# Reading a minibinder's interface with an archaeal metallophosphoesterase

Our target is a metallophosphoesterase from Archaea, or possibly one domain of it.

Target sequence: MTKIYDFEVLDRCLYWKKKKTLIIGDLHLGYESSLSERGYSVPRTQKEENYDILRKIIEKLKNKIERIIFLGDIKHYFGGIFRQEFEDFENLIKFIEKELGTKPPIVITKGNHDNMLQPILANYKNIRLVDYLLEEKRLFVHGDSESTKKCYEIIKSNRCKLVVLGHFHPAFVLKDKKGVKEEKFKCFLYGYSNEFRKEVIFVPSFFPLIEGSDVIKDLEIYEKGMKILAITTDGKNYLFDKI

We begin with a minibinder of 75 residues: SSERKINLKEFFERFRELVKALIRMILDFIDFYKERMAAASSGEEKERLRKMRRLFWKDIFQEFGREYRKLRARL

Predicted structure:
């Protein structure tokens, strides 16, 4: 089992075995609908593919999941249709509960696109929206500037040993031998961050159509000594630790 | 990210679109809330919907204010 620190890697998710917790990066529910509204073609089977990826991850863990952490950006943006956002979230939760056969606690670390999430969450007793979660010196936070500012003192302190965050949608771009064809893979990026002065894990976005941006050229968050764990479409992983 | 400056004409055009979006979101919510309240079968479900309504009105005005301040800052 591939690990990043004490987390097991499952496709594009992390599993914290000690806490029986599945950790999931940005979702951006409604992204596909926003593309269709702008005239882009979205495959008719895209929703099925999205849920199939989640089903496979849950099936691998079977009854070992007792909590889920979403690293934020459950929703795509302000200005969406409330009915659609409510129903998309409801469908996601019902799907998870059906696949697990339980209603586990869910923690959402608030992202910059989750501002209208509270009204939806009023319908759930097992779901909490928090600015961050600190457990065993691991700080879970969405990772945008507002969210990290709220816990900046904790990040700098000895109460925090590791920061786990989403937001950036890390990806790694590889070129073929001729340099003509590029392929982008979702990835984890992890290692020591000079900005946070702590070890950090950048967790990729979950759904396929949110491809992400290259950690070196586009996001410019890669720092010497960090590791890139690229995730293929079939959920295999490949480590790049000498860039 | 940093956004480019805009003139007064562009500002008022964008503000009008922001107001249109706000009105559309409010009308959609009202319609959705009426539908869900009419279908609700228990007092507990009705109380959750009332909480949802309270939070919607609080959040929508805060978000409109945030979007307005972002737009004004581009003048």
């Amino acid at each position: 089992m591939t690990k990043i620190y004490d987390f097991e890697v499952l496709d594009r998710c992390l599993y914290w075995k000690k806490k029986k917790t599945l950790i999931i990066g940005d979702l951006h529910l409604g992204y596909e609908s926003s593309l269709s509204e702008r005239g882009y073609s979205v495959p008719r089977t895209q929703k099925e593919e999205n849920y199939d990826i989640l089903r496979k991850i849950i099936e691998k863990l079977k009854n070992k999941i007792e909590r889920i952490i979403f690293l934020g950006d459950i929703k795509h943006y302000f200005g969406g249709i409330f009915r659609q956002e409510f129903e998309d979230f409801e469908n996601l939760i019902k799907f998870i509960e059906k696949e697990l056969g339980t209603k586990p606690p869910i923690v959402i670390t608030k992202g910059n696109h989750d501002n209208m999430l509270q009204p939806i969450l009023a319908n759930y007793k097992n779901i909490r929206l928090v600015d961050y979660l600190l457990e065993e010196k691991r700080l879970f936070v969405h990772g945008d500037s507002e969210s990290t500012k709220k816990c900046y003192e904790i990040i700098k302190s000895n109460r925090c040993k590791l920061v786990v965050l989403g937001h950036f949608h890390p990806a790694f771009v590889l070129k073929d031998k001729k340099g003509v064809k590029e392929e982008k893979f979702k990835c984890f990026l992890y290692g020591y961050s000079n900005e946070f002065r702590k070890e950090v894990i950048f967790v990729p976005s979950f759904f396929p159509l949110i491809e992400g941006s290259d950690v070196i050229k586009d996001l410019e968050i890669y720092e010497k000594g960090m590791k890139i764990l690229a995730i293929t479409t079939d959920g295999k992983n490949y480590l790049f630790d000498k860039i | 990210s940093s956004e480019r400056k805009i003139n007064l004409k562009e500002f008022f055009e964008r503000f009008r679109e922001l107001v249109k979006a706000l009105i559309r979101m409010i009308l959609d919510f009202i319609d959705f809330y009426k539908e869900r309240m009419a279908a609700a079968s228990s007092g507990e479900e009705k109380e959750r919907l009332r909480k949802m309504r309270r939070l919607f009105w609080k959040d929508i005005f805060q978000e409109f204010g945030r979007e307005y301040r972002k737009l004004r800052a581009r003048l």

The target site includes a loop from F78 to I81, a helical stretch bearing F82, R83, F86 and E90, and another from N115 to N123, with K125 just beyond. The binder meets it with helices 1 and 2.

All structures and binding outcomes here are computed, with no experiment behind them. Each candidate makes one swap in the best binder so far, which we call the reference.

## 1. K51E

Is K51E likely to make the binder stickier toward the target? No, predicted binding is about the same. Lysine and glutamate at this helix 2 position both rest against the target's A122, which suggests that the contact depends little on charge. The starting design remains our reference.

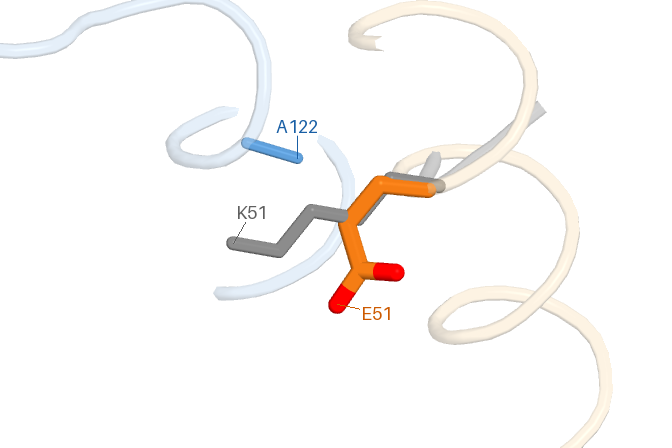
K51E beside the target's A122, with the old side chain in gray, the new one in orange and target residues in blue. Here and below, any dashes link polar atoms that lie close in one sampled model; a bond that most other predictions lack is treated as absent in the text.

## 2. F32L

What does F32L do to binding? It enhances predicted binding. On helix 1, leucine lies against the target's F82, R83 and F86, just as phenylalanine does. Elsewhere, the binder's R66 loses its hydrogen bond to target N115, and its R48 comes near the like charge of target K125.

These contacts do not explain the gain, though a smaller, more adaptable side chain may fit more easily beside the target's rings. We carry F32L forward.

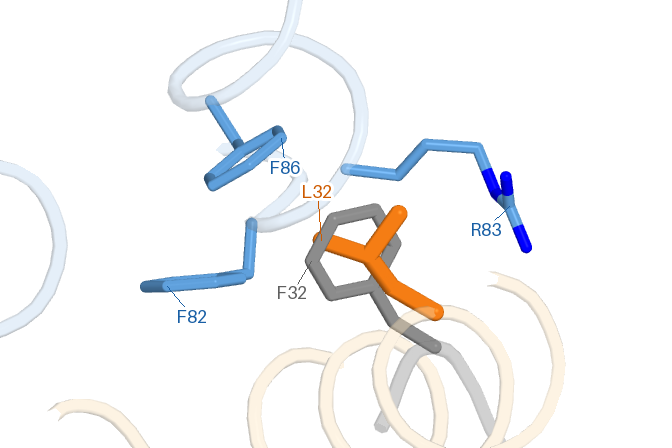
F32L with the target's F82, R83 and F86.

## 3. K70E

How would you classify the effect of K70E on affinity: enhancing, neutral or detrimental? Neutral, by prediction. Neither side chain at this helix 2 position keeps a contact with the target, so the charge reversal probably goes unfelt across the interface. We keep K70.

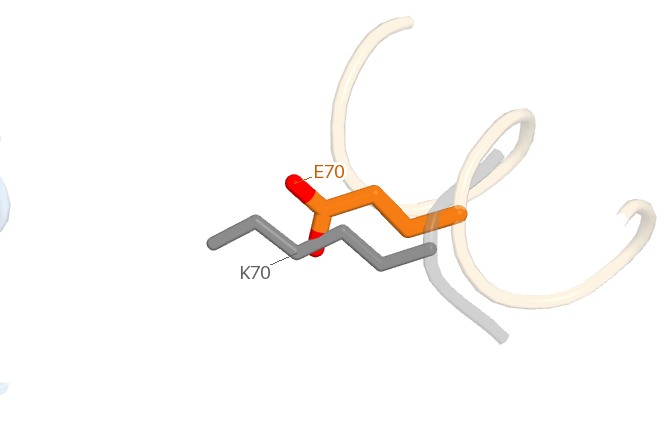
K70E, with no target residue near enough to be drawn.

## 4. D31E

Does D31E bring about stronger binding? No, modelled binding matches the reference. Aspartate on helix 1 forms a salt bridge with the target's R83, whereas the longer glutamate only grazes it. The binder's E35 also pairs with R83, which may make the loss tolerable. D31 stays.

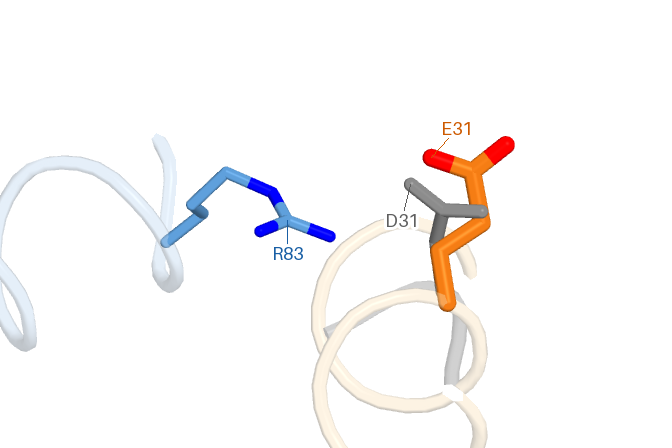
D31E next to the target's R83.

## 5. D59V

Where does the D59V candidate stand relative to the reference? Ahead, in predicted binding. Aspartate on helix 2 sits against the target's M116 and P119. Valine keeps these contacts and adds target N115 and Q118, while the binder's M25 now reaches M116 too.

Pressing a charge against methionine and proline costs it water without offering a partner, so a nonpolar side chain plausibly suits this patch better. The reference now carries F32L/D59V.

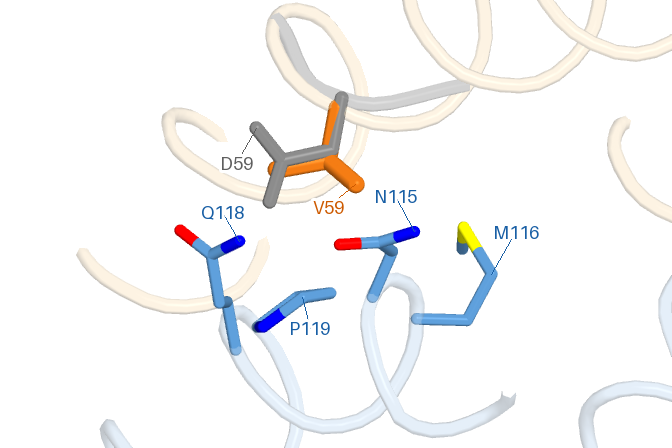
D59V among the target's N115, M116, Q118 and P119.

## 6. M25Q

Should we expect M25Q to make the binder stickier? No, the prediction is essentially unchanged. Methionine on helix 1 touches the target's F78, G79 and M116, while the more polar glutamine retains only G79. The lost nonpolar contacts apparently add little, perhaps because other binder residues also cover F78 and M116. We retain M25.

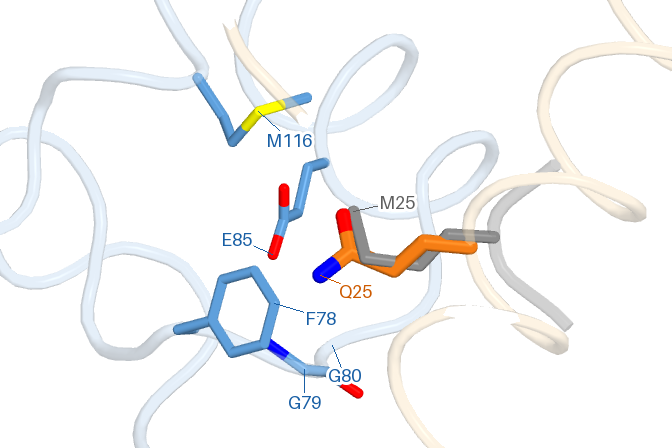
M25Q with the target's F78, G79, G80, E85 and M116.

## 7. R66K

What happens to binding with R66K? In the model, it stays about the same. Arginine on helix 2 only brushes the target's N115 in the reference, and lysine does likewise. The swap preserves both the positive charge and a marginal contact, and we do not adopt it.

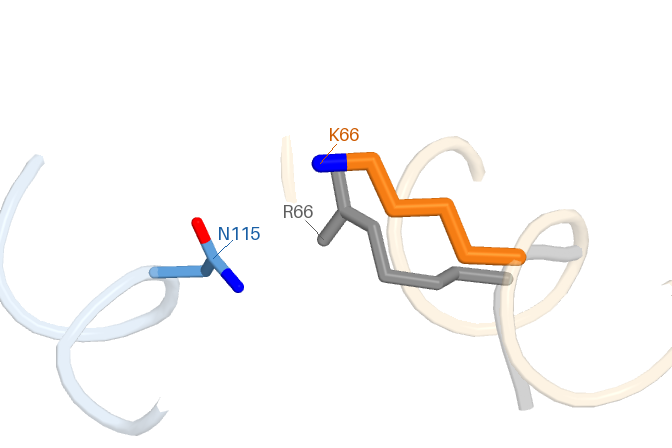
R66K near the target's N115.

## 8. I60V

Is I60V enhancing, neutral or detrimental? Its computed effect on affinity is neutral. Isoleucine on helix 2 meets the target's F78 and M116. Valine, one carbon smaller, still meets M116 but falls short of F78, so that extra reach seems dispensable. The reference keeps I60.

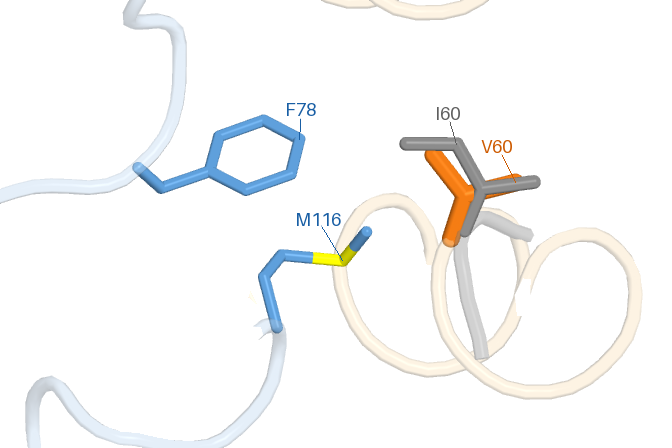
I60V with the target's F78 and M116.

## 9. W57F

Does W57F give stronger binding than the reference? No, the two are predicted to bind about equally. Neither aromatic side chain at this helix 2 position makes lasting contact with the target, which probably explains why ring size matters little. W57 remains.

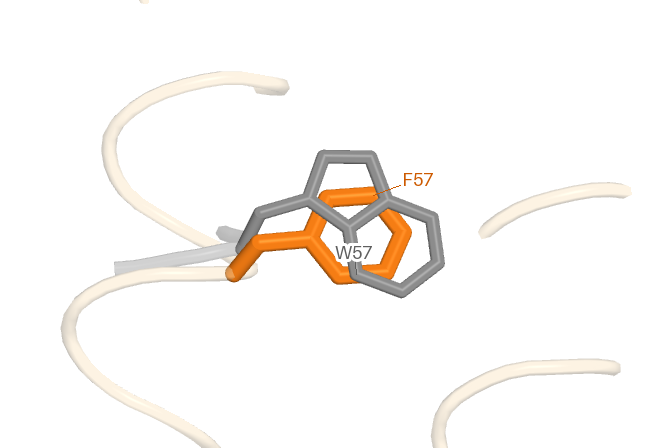
W57F, with no target residue within drawing distance.

## 10. R48K

Where would you place R48K against the reference? Level with it in modelled binding. Arginine on helix 2 leans on the target's N123, with its charge near the similarly positive target K125. Lysine makes contact with both. As it is also positive, the electrostatic setting presumably changes little, and we stay with R48.

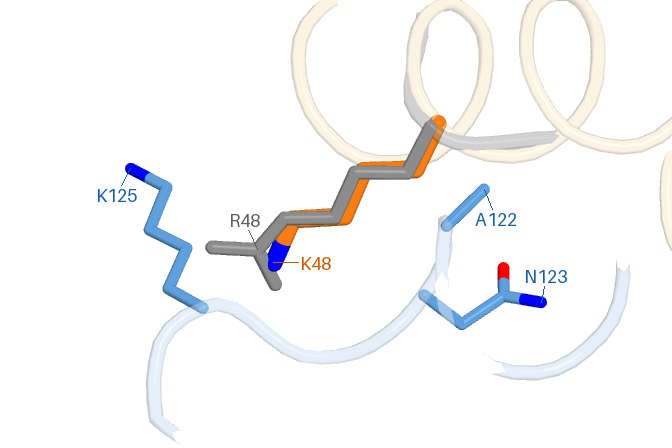
R48K beside the target's A122, N123 and K125.

## 11. R36F

Is R36F likely to make the binder stickier? No, it is predicted to be far less sticky. Arginine on helix 1 lies against the target's F86 and forms a salt bridge with its E90. Phenylalanine keeps the F86 contact but cannot pair with a charge. On helix 2, meanwhile, the binder's V59 loses contact with target P119 and its L55 gains one with target Q118.

A reasonable inference is that leaving E90 unpaired beside a nonpolar ring is costly, although the altered packing may contribute. We keep R36.

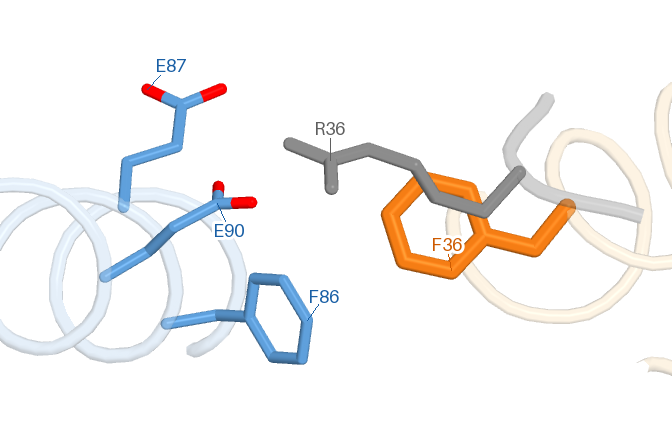
R36F with the target's F86, E87 and E90.

## 12. R24L

What does R24L do to binding? It leaves predicted binding much as it is. Arginine on helix 1 donates a hydrogen bond to the backbone of the target's G79. Leucine's side chain cannot, and it finds no lasting contact instead. That bond seems to add little, possibly because water can replace it. R24 stays.

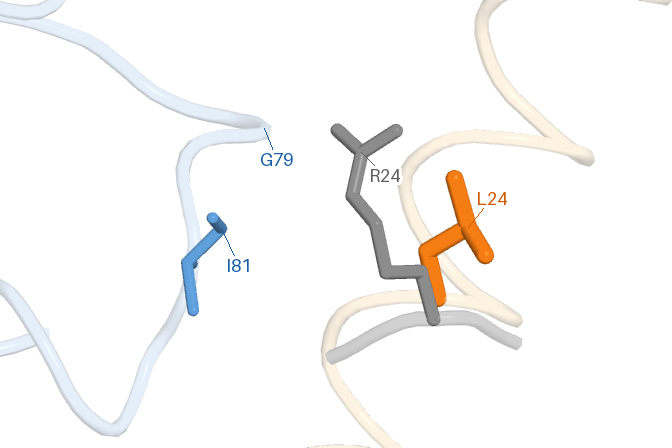
R24L near the target's G79 and I81.

## 13. L18M

Would you call L18M enhancing, neutral or detrimental? Neutral, for computed affinity. Leucine on helix 1 touches the target's F78, while the more flexible methionine holds no steady contact. The salt bridge from binder D31 to target R83 also disappears, again at no evident cost. We leave L18 in place.

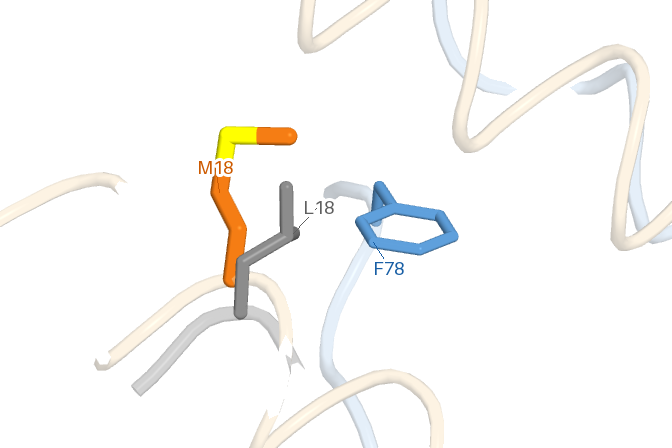
L18M alongside the target's F78.

## 14. E44Q

Does E44Q strengthen binding? No, predicted binding matches the reference. Glutamate on helix 2 forms a salt bridge with the target's K125, and uncharged glutamine lets that contact go. This pair lies toward the edge of the site, where water may screen its attraction. We retain E44.

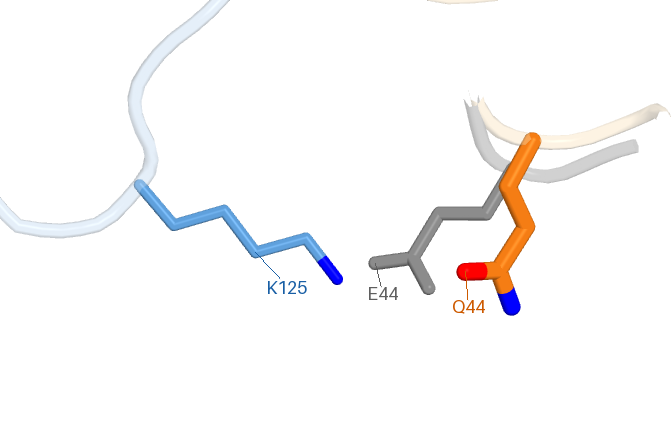
E44Q with the target's K125.

## 15. F64M

Where does F64M stand relative to the reference? Level, according to the prediction. Phenylalanine on helix 2 only skims the target's F78, and methionine has no persistent contact, so there is apparently little to lose. F64 is kept.

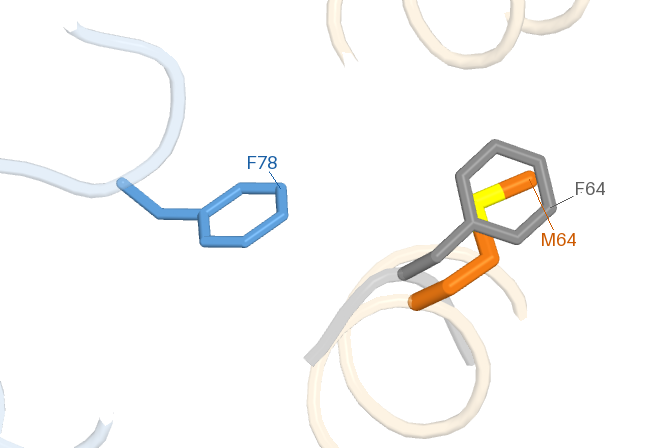
F64M near the target's F78.

## 16. V59L

Is V59L likely to yield a stickier binder? No, expected binding is about the same. Valine on helix 2 contacts the target's N115, M116, Q118 and P119, whereas leucine keeps only Q118 and P119. Since leucine fares as well, the earlier gain over aspartate probably owes more to nonpolar character than to valine's particular contacts. V59 stays.

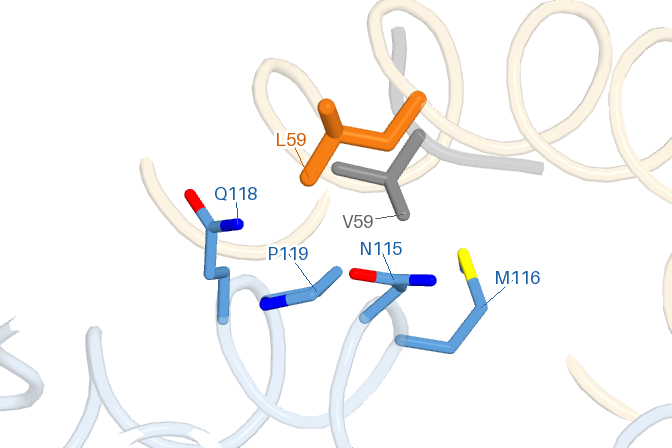
V59L among the target's N115, M116, Q118 and P119.

## What does this target want from a binder?

The best design overall carries F32L/D59V. Its predicted binding is far better than that of the start, and its interface is modelled with confidence.

Final sequence: SSERKINLKEFFERFRELVKALIRMILDFIDLYKERMAAASSGEEKERLRKMRRLFWKVIFQEFGREYRKLRARL

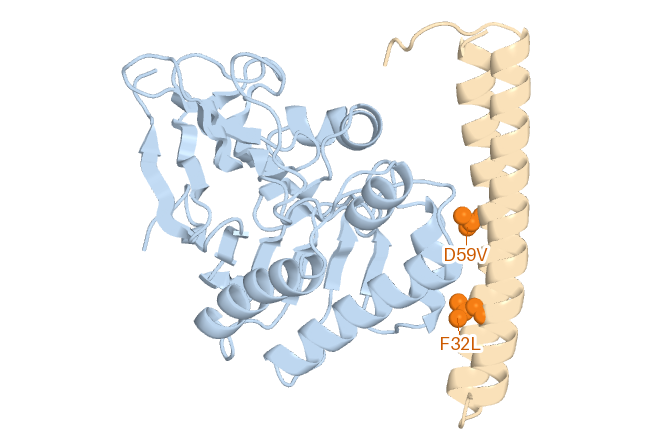
The whole final complex, with the target in pale blue, the binder in pale orange and the side chains changed by F32L/D59V as orange spheres.

The predictions favor leucine over phenylalanine at binder position 32, against the target's F82, R83 and F86. At position 59 they favor a nonpolar side chain, valine or leucine, by the target's Q118 and P119. At position 36 they strongly favor arginine over phenylalanine, probably because arginine both covers target F86 and pairs with E90.

Around these, the binder's F29, M52, L55 and F56 supply nonpolar packing, D28 hydrogen-bonds to the backbone of target F82 and R83, and E63 hydrogen-bonds to target N115. No candidate varies them, so their importance is inferred from structure alone.

Binder positions 18, 24, 25, 31, 44, 48, 51, 57, 60, 64, 66 and 70 each tolerate the single swap tried, even where a salt bridge or hydrogen bond is lost, so a visible contact need not be a decisive one. What the predictions advise avoiding is aspartate against the target's M116 and P119, and phenylalanine at binder positions 32 and 36, above all where it displaces the positive partner of the target's E90.